Antibody variants against a YCII-related domain-containing protein

This site asks a binder to cover exposed hydrophobic side chains while accommodating the charged ones among them, which are costly to bury without a partner. It is a mostly helical surface on a YCII-related domain-containing protein from Alphaproteobacteria, and the binder was an antibody Fv. All structures and binding effects here were computed, and none was tested by experiment.

Target: MENIIFLIVRTDAPNSAEKRLAAMEAHIEYTISNKDRFYVGGAIRHIPDAAALGSAMIVKADSLDEARAFAAMDPFDKIGIYARTDVWLFNVGVGEWLPEDLKKF

Starting Fv: VH: EVKLEESGGGLVQPGRSMKLSCVASGFTEPPGFVNWVRQSPEKGLEWIAQILRYFGDIETYYSDSVKGRFTISRDDSKSSVYLQMKNLRSEDMGIYYCTWHLFKTHNWGQGTSVTVSS VL: DVVMTQTPLSLPVSLGDQASISCRSSQSLELIGDKIYLHWYLQKPGQSPKLLIHRASNRASGVPDRFSGSGSGTDFTLKISRVEAEDLGVYFCSQTLYLPLTFGGGTKLELK

Antibody residues are marked heavy or light and numbered sequentially along each chain; unmarked residues are the target's. Each variant was compared with the parent, the best design up to that point.

Variant 1. Heavy p.Leu102Val + light p.Tyr37Trp lowered predicted affinity. In the parent, heavy Leu102 in CDR-H3 had grazed Glu25, Ile28 and Ile32, and light Tyr37 in CDR-L1 had rested on Glu25 and Ala26. The larger indole may have crowded the helix, but the variant had no reliable pose to show it.

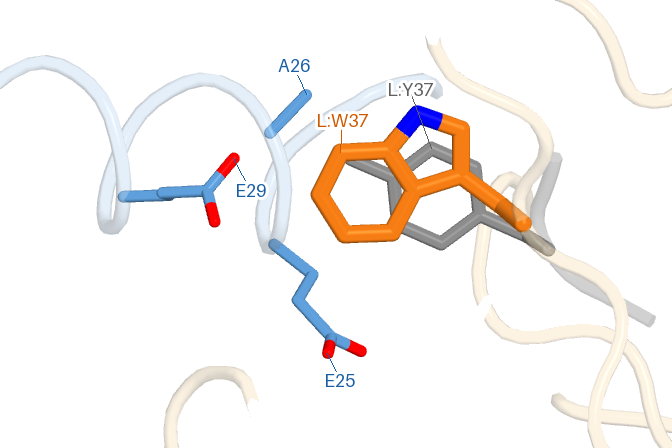
Light p.Tyr37Trp near target Glu25, Ala26 and Glu29, with the old side chain gray, the new one orange and target residues blue. Throughout, dashed lines are the polar contacts of just the one model drawn; the discussion ignores those that don't recur across predictions.

Variant 2. With light p.Leu31Tyr + p.Asp34Gln in CDR-L1, the modelled interaction got weaker. Light Leu31 had fitted against Ala23 and Ile79, while light Asp34 had no stable contact. Tyrosine may be too bulky for that small nonpolar patch, though the binding geometry was uncertain.

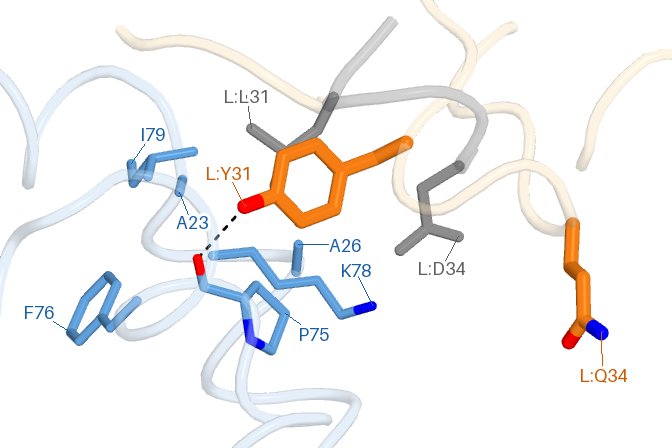
Light p.Leu31Tyr + p.Asp34Gln near target Ala23, Ala26 and Ile79.

Variant 3. Heavy p.Leu52Asn + p.Tyr54Ile in CDR-H2 was expected to be a much weaker binder. Heavy Leu52 had covered Met24 and Ile28, and heavy Tyr54 had lain against His27 and Ile28, hydrogen-bonding to the histidine. No dependable pose emerged, but losing both a hydrophobic side chain and a hydrogen-bonding ring was a plausible cause.

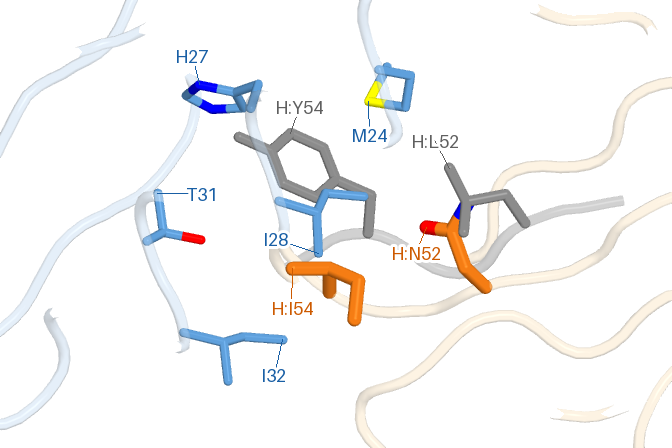
Heavy p.Leu52Asn + p.Tyr54Ile near target Met24, His27 and Ile28.

Variant 4. Light p.Ile32Leu + p.Leu97Gly left predicted affinity about unchanged, and the parent was kept. Light residue 32 moved from Lys78 to Pro75 and Ile79. In CDR-L3, light residue 97 lost its backbone hydrogen bond to Ala23 and only brushed Leu21 and Ala22; light Leu31 also left Ala23. The new packing may have offset these losses.

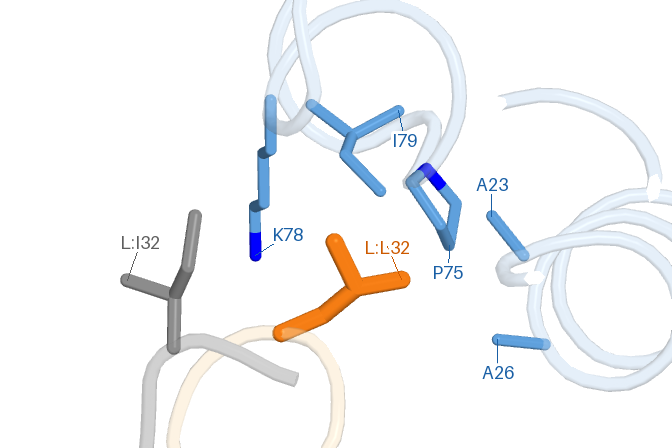
Light p.Ile32Leu near target Pro75, Lys78 and Ile79.

Variant 5. Predicted affinity fell sharply with heavy p.Phe33Lys + p.Leu102Pro + light p.Ile32Leu + p.Tyr37Ile. Heavy Phe33 in CDR-H1 had spanned Met24, Glu25 and Ile28. Placing a charge there, constraining CDR-H3 with proline or removing the light Tyr37 ring could each have hurt, and the variant could not be placed with confidence.

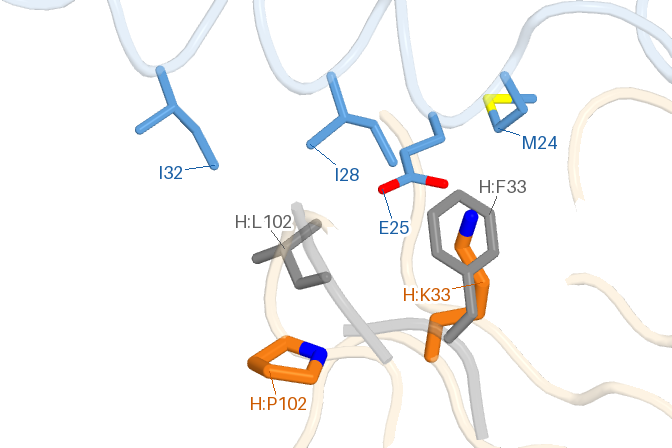
Heavy p.Phe33Lys + p.Leu102Pro, laid onto the parent's pose, near target Met24, Glu25, Ile28 and Ile32.

Variant 6. Heavy p.Thr28Asp + p.Pro31Ile + p.Asp57Phe + p.Thr105Asn raised predicted affinity and became the parent. Heavy residue 57 in CDR-H2 traded its salt bridge to Arg45 for packing against Gly42, and heavy Glu59 took over the arginine. Heavy Ile31 newly grazed Ile28 and Ile32, while heavy residues 28 and 105 still made no steady contact. Adding nonpolar contact while keeping Arg45 paired probably helped, although no mutation was isolated.

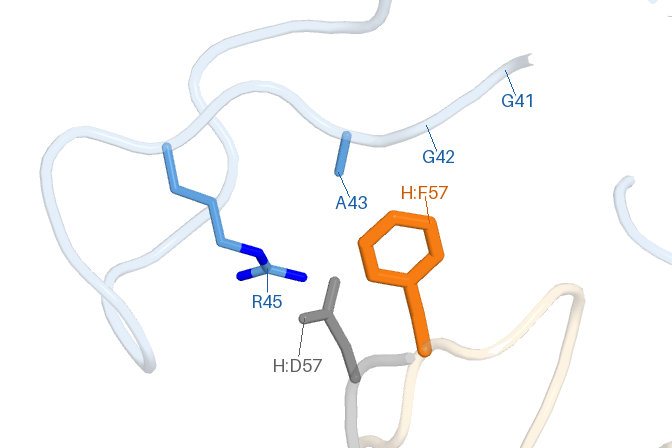
Heavy p.Asp57Phe near target Gly42, Ala43 and Arg45.

Variant 7. The modelled interaction weakened with heavy p.Phe33Ile + p.Tyr54Val + light p.Ile32Gln + p.Leu97Gly. Both heavy-chain rings had covered Met24 and Ile28, light Ile32 had met Pro75, and light Leu97 had been peripheral. Smaller branched side chains may have left the hydrophobic patch poorly covered, though no trustworthy pose was found.

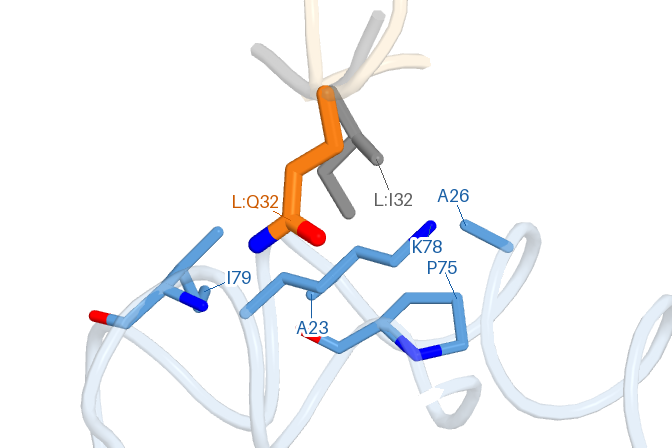
Light p.Ile32Gln, laid onto the parent's pose, near target Pro75, Lys78 and Ile79.

Variant 8. Heavy p.Leu52Trp + p.Phe55Leu gave a lower predicted affinity. Heavy Trp52 kept Met24 but lost Ile28. Heavy residue 55 left Thr31 for glancing contacts with His27 and Gly41 to Ala43, and heavy Phe57 shifted from Gly42 to Arg45. The bulky indole may have disturbed the fit of CDR-H2.

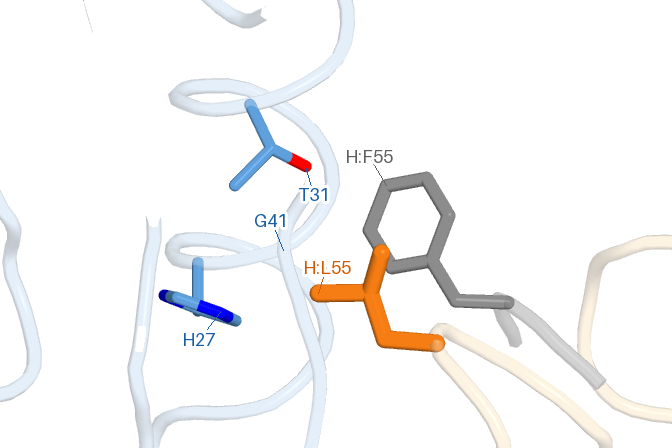
Heavy p.Phe55Leu, with the parent laid onto the new pose, near target His27, Thr31 and Gly41.

Variant 9. Heavy p.Glu59Gln + p.Phe103Arg + light p.Arg55Lys + p.Leu99Phe was expected to bind more weakly. Neutral heavy Gln59 lost the Arg45 salt bridge. In CDR-H3, heavy Arg103 kept Glu29 and Ile32 but lost Ile28 and the packing and backbone hydrogen bond at Glu25. Light Lys55 in CDR-L2 paired only with Glu29, whereas arginine's broader guanidinium had also reached Glu25. Light residue 99 stayed on Leu21.

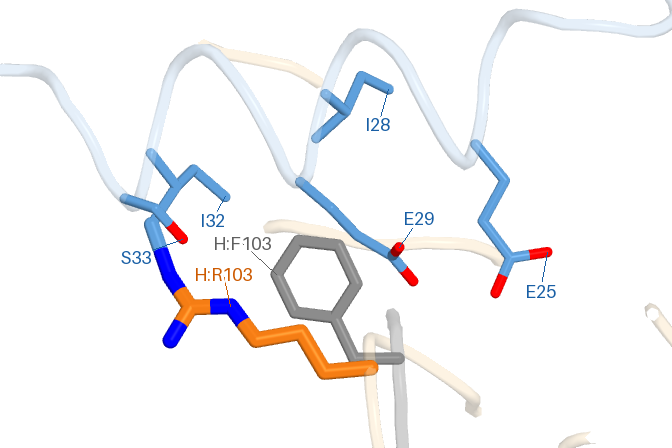
Heavy p.Phe103Arg near target Glu25, Ile28, Glu29 and Ile32.

Variant 10. Predicted affinity dropped with heavy p.His101Lys + p.Phe103Asn in CDR-H3. Heavy residue 101 went from brushing Glu25 to forming a salt bridge with it. Heavy Asn103 retained the backbone hydrogen bond and the Glu29 contact but no longer covered Glu25, Ile28 or Ile32. The new ion pair apparently could not replace that packing.

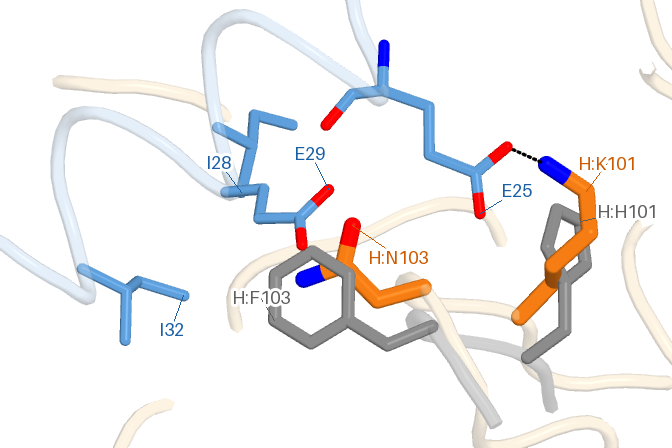
Heavy p.His101Lys + p.Phe103Asn near target Glu25, Ile28, Glu29 and Ile32.

Variant 11. Heavy p.Phe55Gly + p.His101Tyr strengthened the modelled interaction and was carried forward. Heavy Tyr101 packed against Glu25, which histidine had only skimmed. Heavy Gly55 gave up Thr31, but heavy Phe57 moved from Gly42 onto Met24 and Arg45, and light Leu97 settled against Ala22. Glycine may have freed CDR-H2 to seat the neighbouring ring, though either mutation could explain the gain.

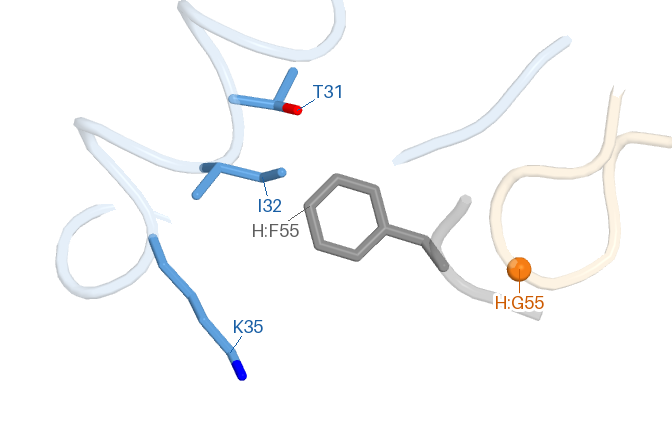
Heavy p.Phe55Gly near target Thr31, Ile32 and Lys35.

Variant 12. Heavy p.Leu52Tyr + p.Phe103Ala was expected to be a weaker binder. Heavy Ala103 kept the backbone hydrogen bond and Glu29 but lost packing on Glu25, Ile28 and Ile32, again suggesting that the ring mattered. Heavy Tyr52 still touched Met24, but heavy Phe57 lost it, and heavy Tyr54 swung from Thr31 and Ile32 toward Met24 and His27.

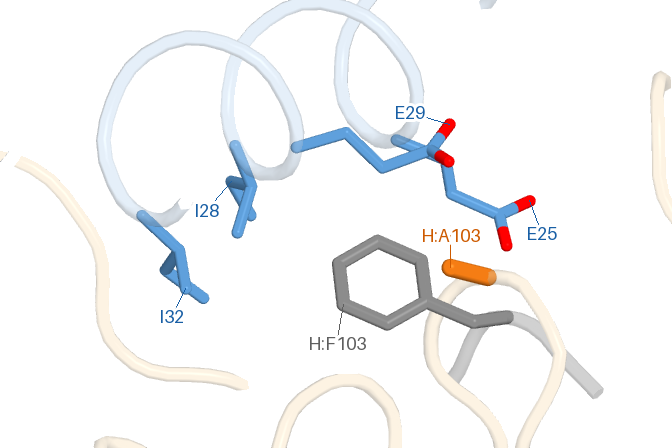
Heavy p.Phe103Ala near target Glu25, Ile28, Glu29 and Ile32.

Variant 13. With heavy p.Tyr54Met + p.Phe57Arg + p.Leu102Asp + light p.Leu99Ile, predicted affinity was far lower. Heavy Tyr54 had hydrogen-bonded to Thr31, which methionine's side chain could hardly replicate. The mutations also put a positive charge where heavy Phe57 had met Arg45, and a negative one near Glu25. Repulsion was plausible, but the pose was too uncertain to confirm it.

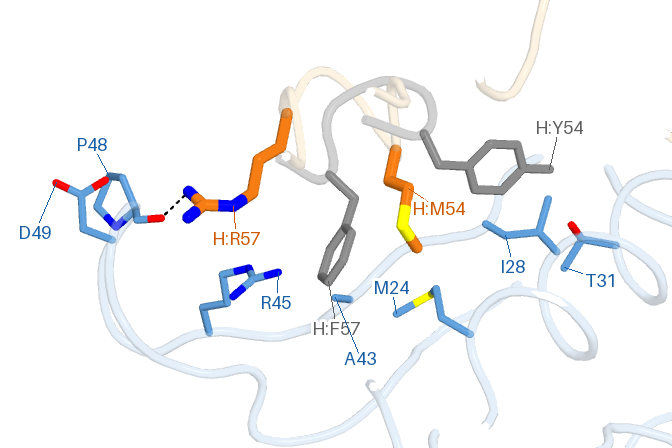
Heavy p.Tyr54Met + p.Phe57Arg near target Met24, Ile28, Thr31 and Arg45.

Variant 14. The modelled interaction got stronger with heavy p.Pro30Asn + light p.Gly33Asp, which became the parent. These CDR-H1 and CDR-L1 positions made no steady target contact before or after, and heavy Tyr54 lost its packing on Ile32. The contacts did not explain the gain.

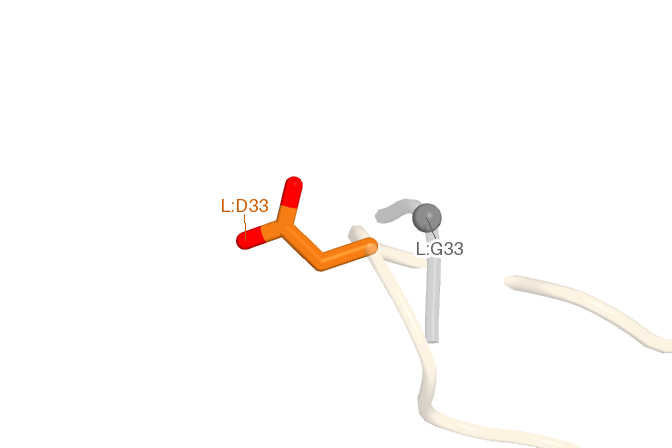
Light p.Gly33Asp, with no target residue close enough to be drawn.

Variant 15. Heavy p.Leu102Glu + light p.Ile32Val made the modelled interaction much weaker. Heavy Glu102 lost leucine's slight contact with Glu25 and Ile28, and the shorter light Val32 kept Lys78 but not Pro75. Heavy Leu52 regained Ile28, but heavy Phe103 lost its backbone hydrogen bond and heavy Phe57 left Met24 and Arg45. An acid near Glu25 may have unsettled the wider interface.

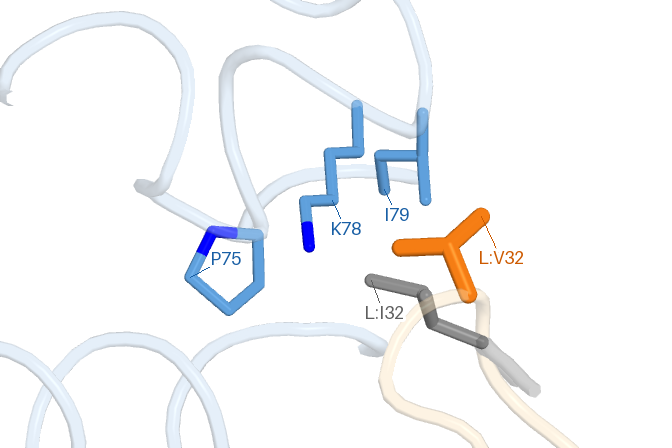
Light p.Ile32Val near target Pro75, Lys78 and Ile79.

Variant 16. Heavy p.Phe57Met + p.Tyr101Lys + light p.Lys35Met + p.Arg55Asn reduced predicted affinity. Heavy Met57 held Met24 but lost Ala43 and Arg45, and heavy Leu52 left Met24. Light Met35 lost faint contacts with Ala26 and Glu29, and light Asn55 lost the salt bridges to Glu25 and Glu29. Heavy Lys101 paired with Glu25, apparently without making up the difference.

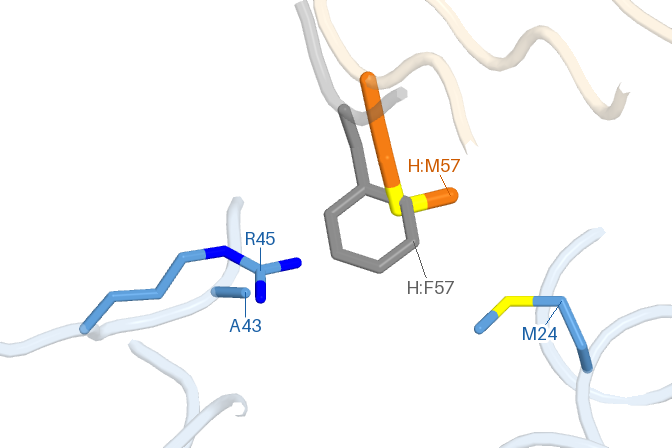
Heavy p.Phe57Met near target Met24, Ala43 and Arg45.

The best design overall was variant 14, which also carried the mutations of variants 6 and 11. Its predicted affinity was far higher than the starting Fv's, and its interface was modelled with moderate confidence.

Final Fv: VH: EVKLEESGGGLVQPGRSMKLSCVASGFDENIGFVNWVRQSPEKGLEWIAQILRYGGFIETYYSDSVKGRFTISRDDSKSSVYLQMKNLRSEDMGIYYCTWYLFKNHNWGQGTSVTVSS VL: DVVMTQTPLSLPVSLGDQASISCRSSQSLELIDDKIYLHWYLQKPGQSPKLLIHRASNRASGVPDRFSGSGSGTDFTLKISRVEAEDLGVYFCSQTLYLPLTFGGGTKLELK

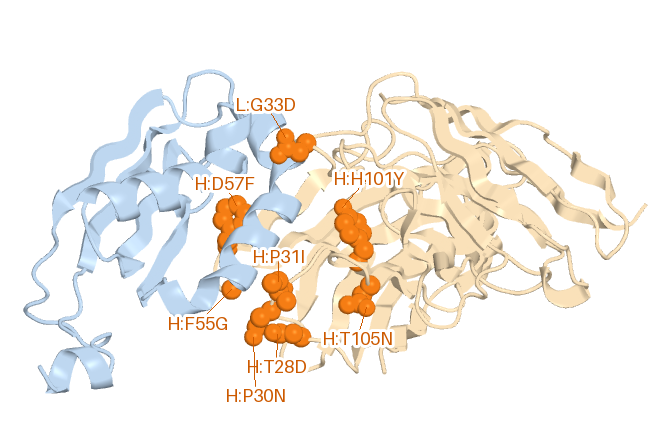
The final complex, with the target pale blue, the antibody pale orange and side chains that differ from the start as orange spheres.

The predictions favored broad hydrophobic coverage of Met24, Ile28 and Ile32 and their neighbours, using aromatic rings at heavy 33, 54, 57, 101 and 103, leucine at heavy 52 and isoleucine at heavy 31. Around this core they favored matched charges: light Arg55 for Glu25 and Glu29, and heavy Glu59 for Arg45. Aliphatic residues at light 31 and 32 covered the patch around Pro75 and Ile79, and heavy 55 needed no side chain.

Predicted affinity was lower in variants that replaced those core rings with charged or smaller residues, put larger rings at heavy 52, or changed heavy Leu102, especially to an acid or proline. Lysine at heavy 101 gained a salt bridge but appeared only in variants expected to bind more weakly. Since mutations always came in combination, these preferences remain inferences.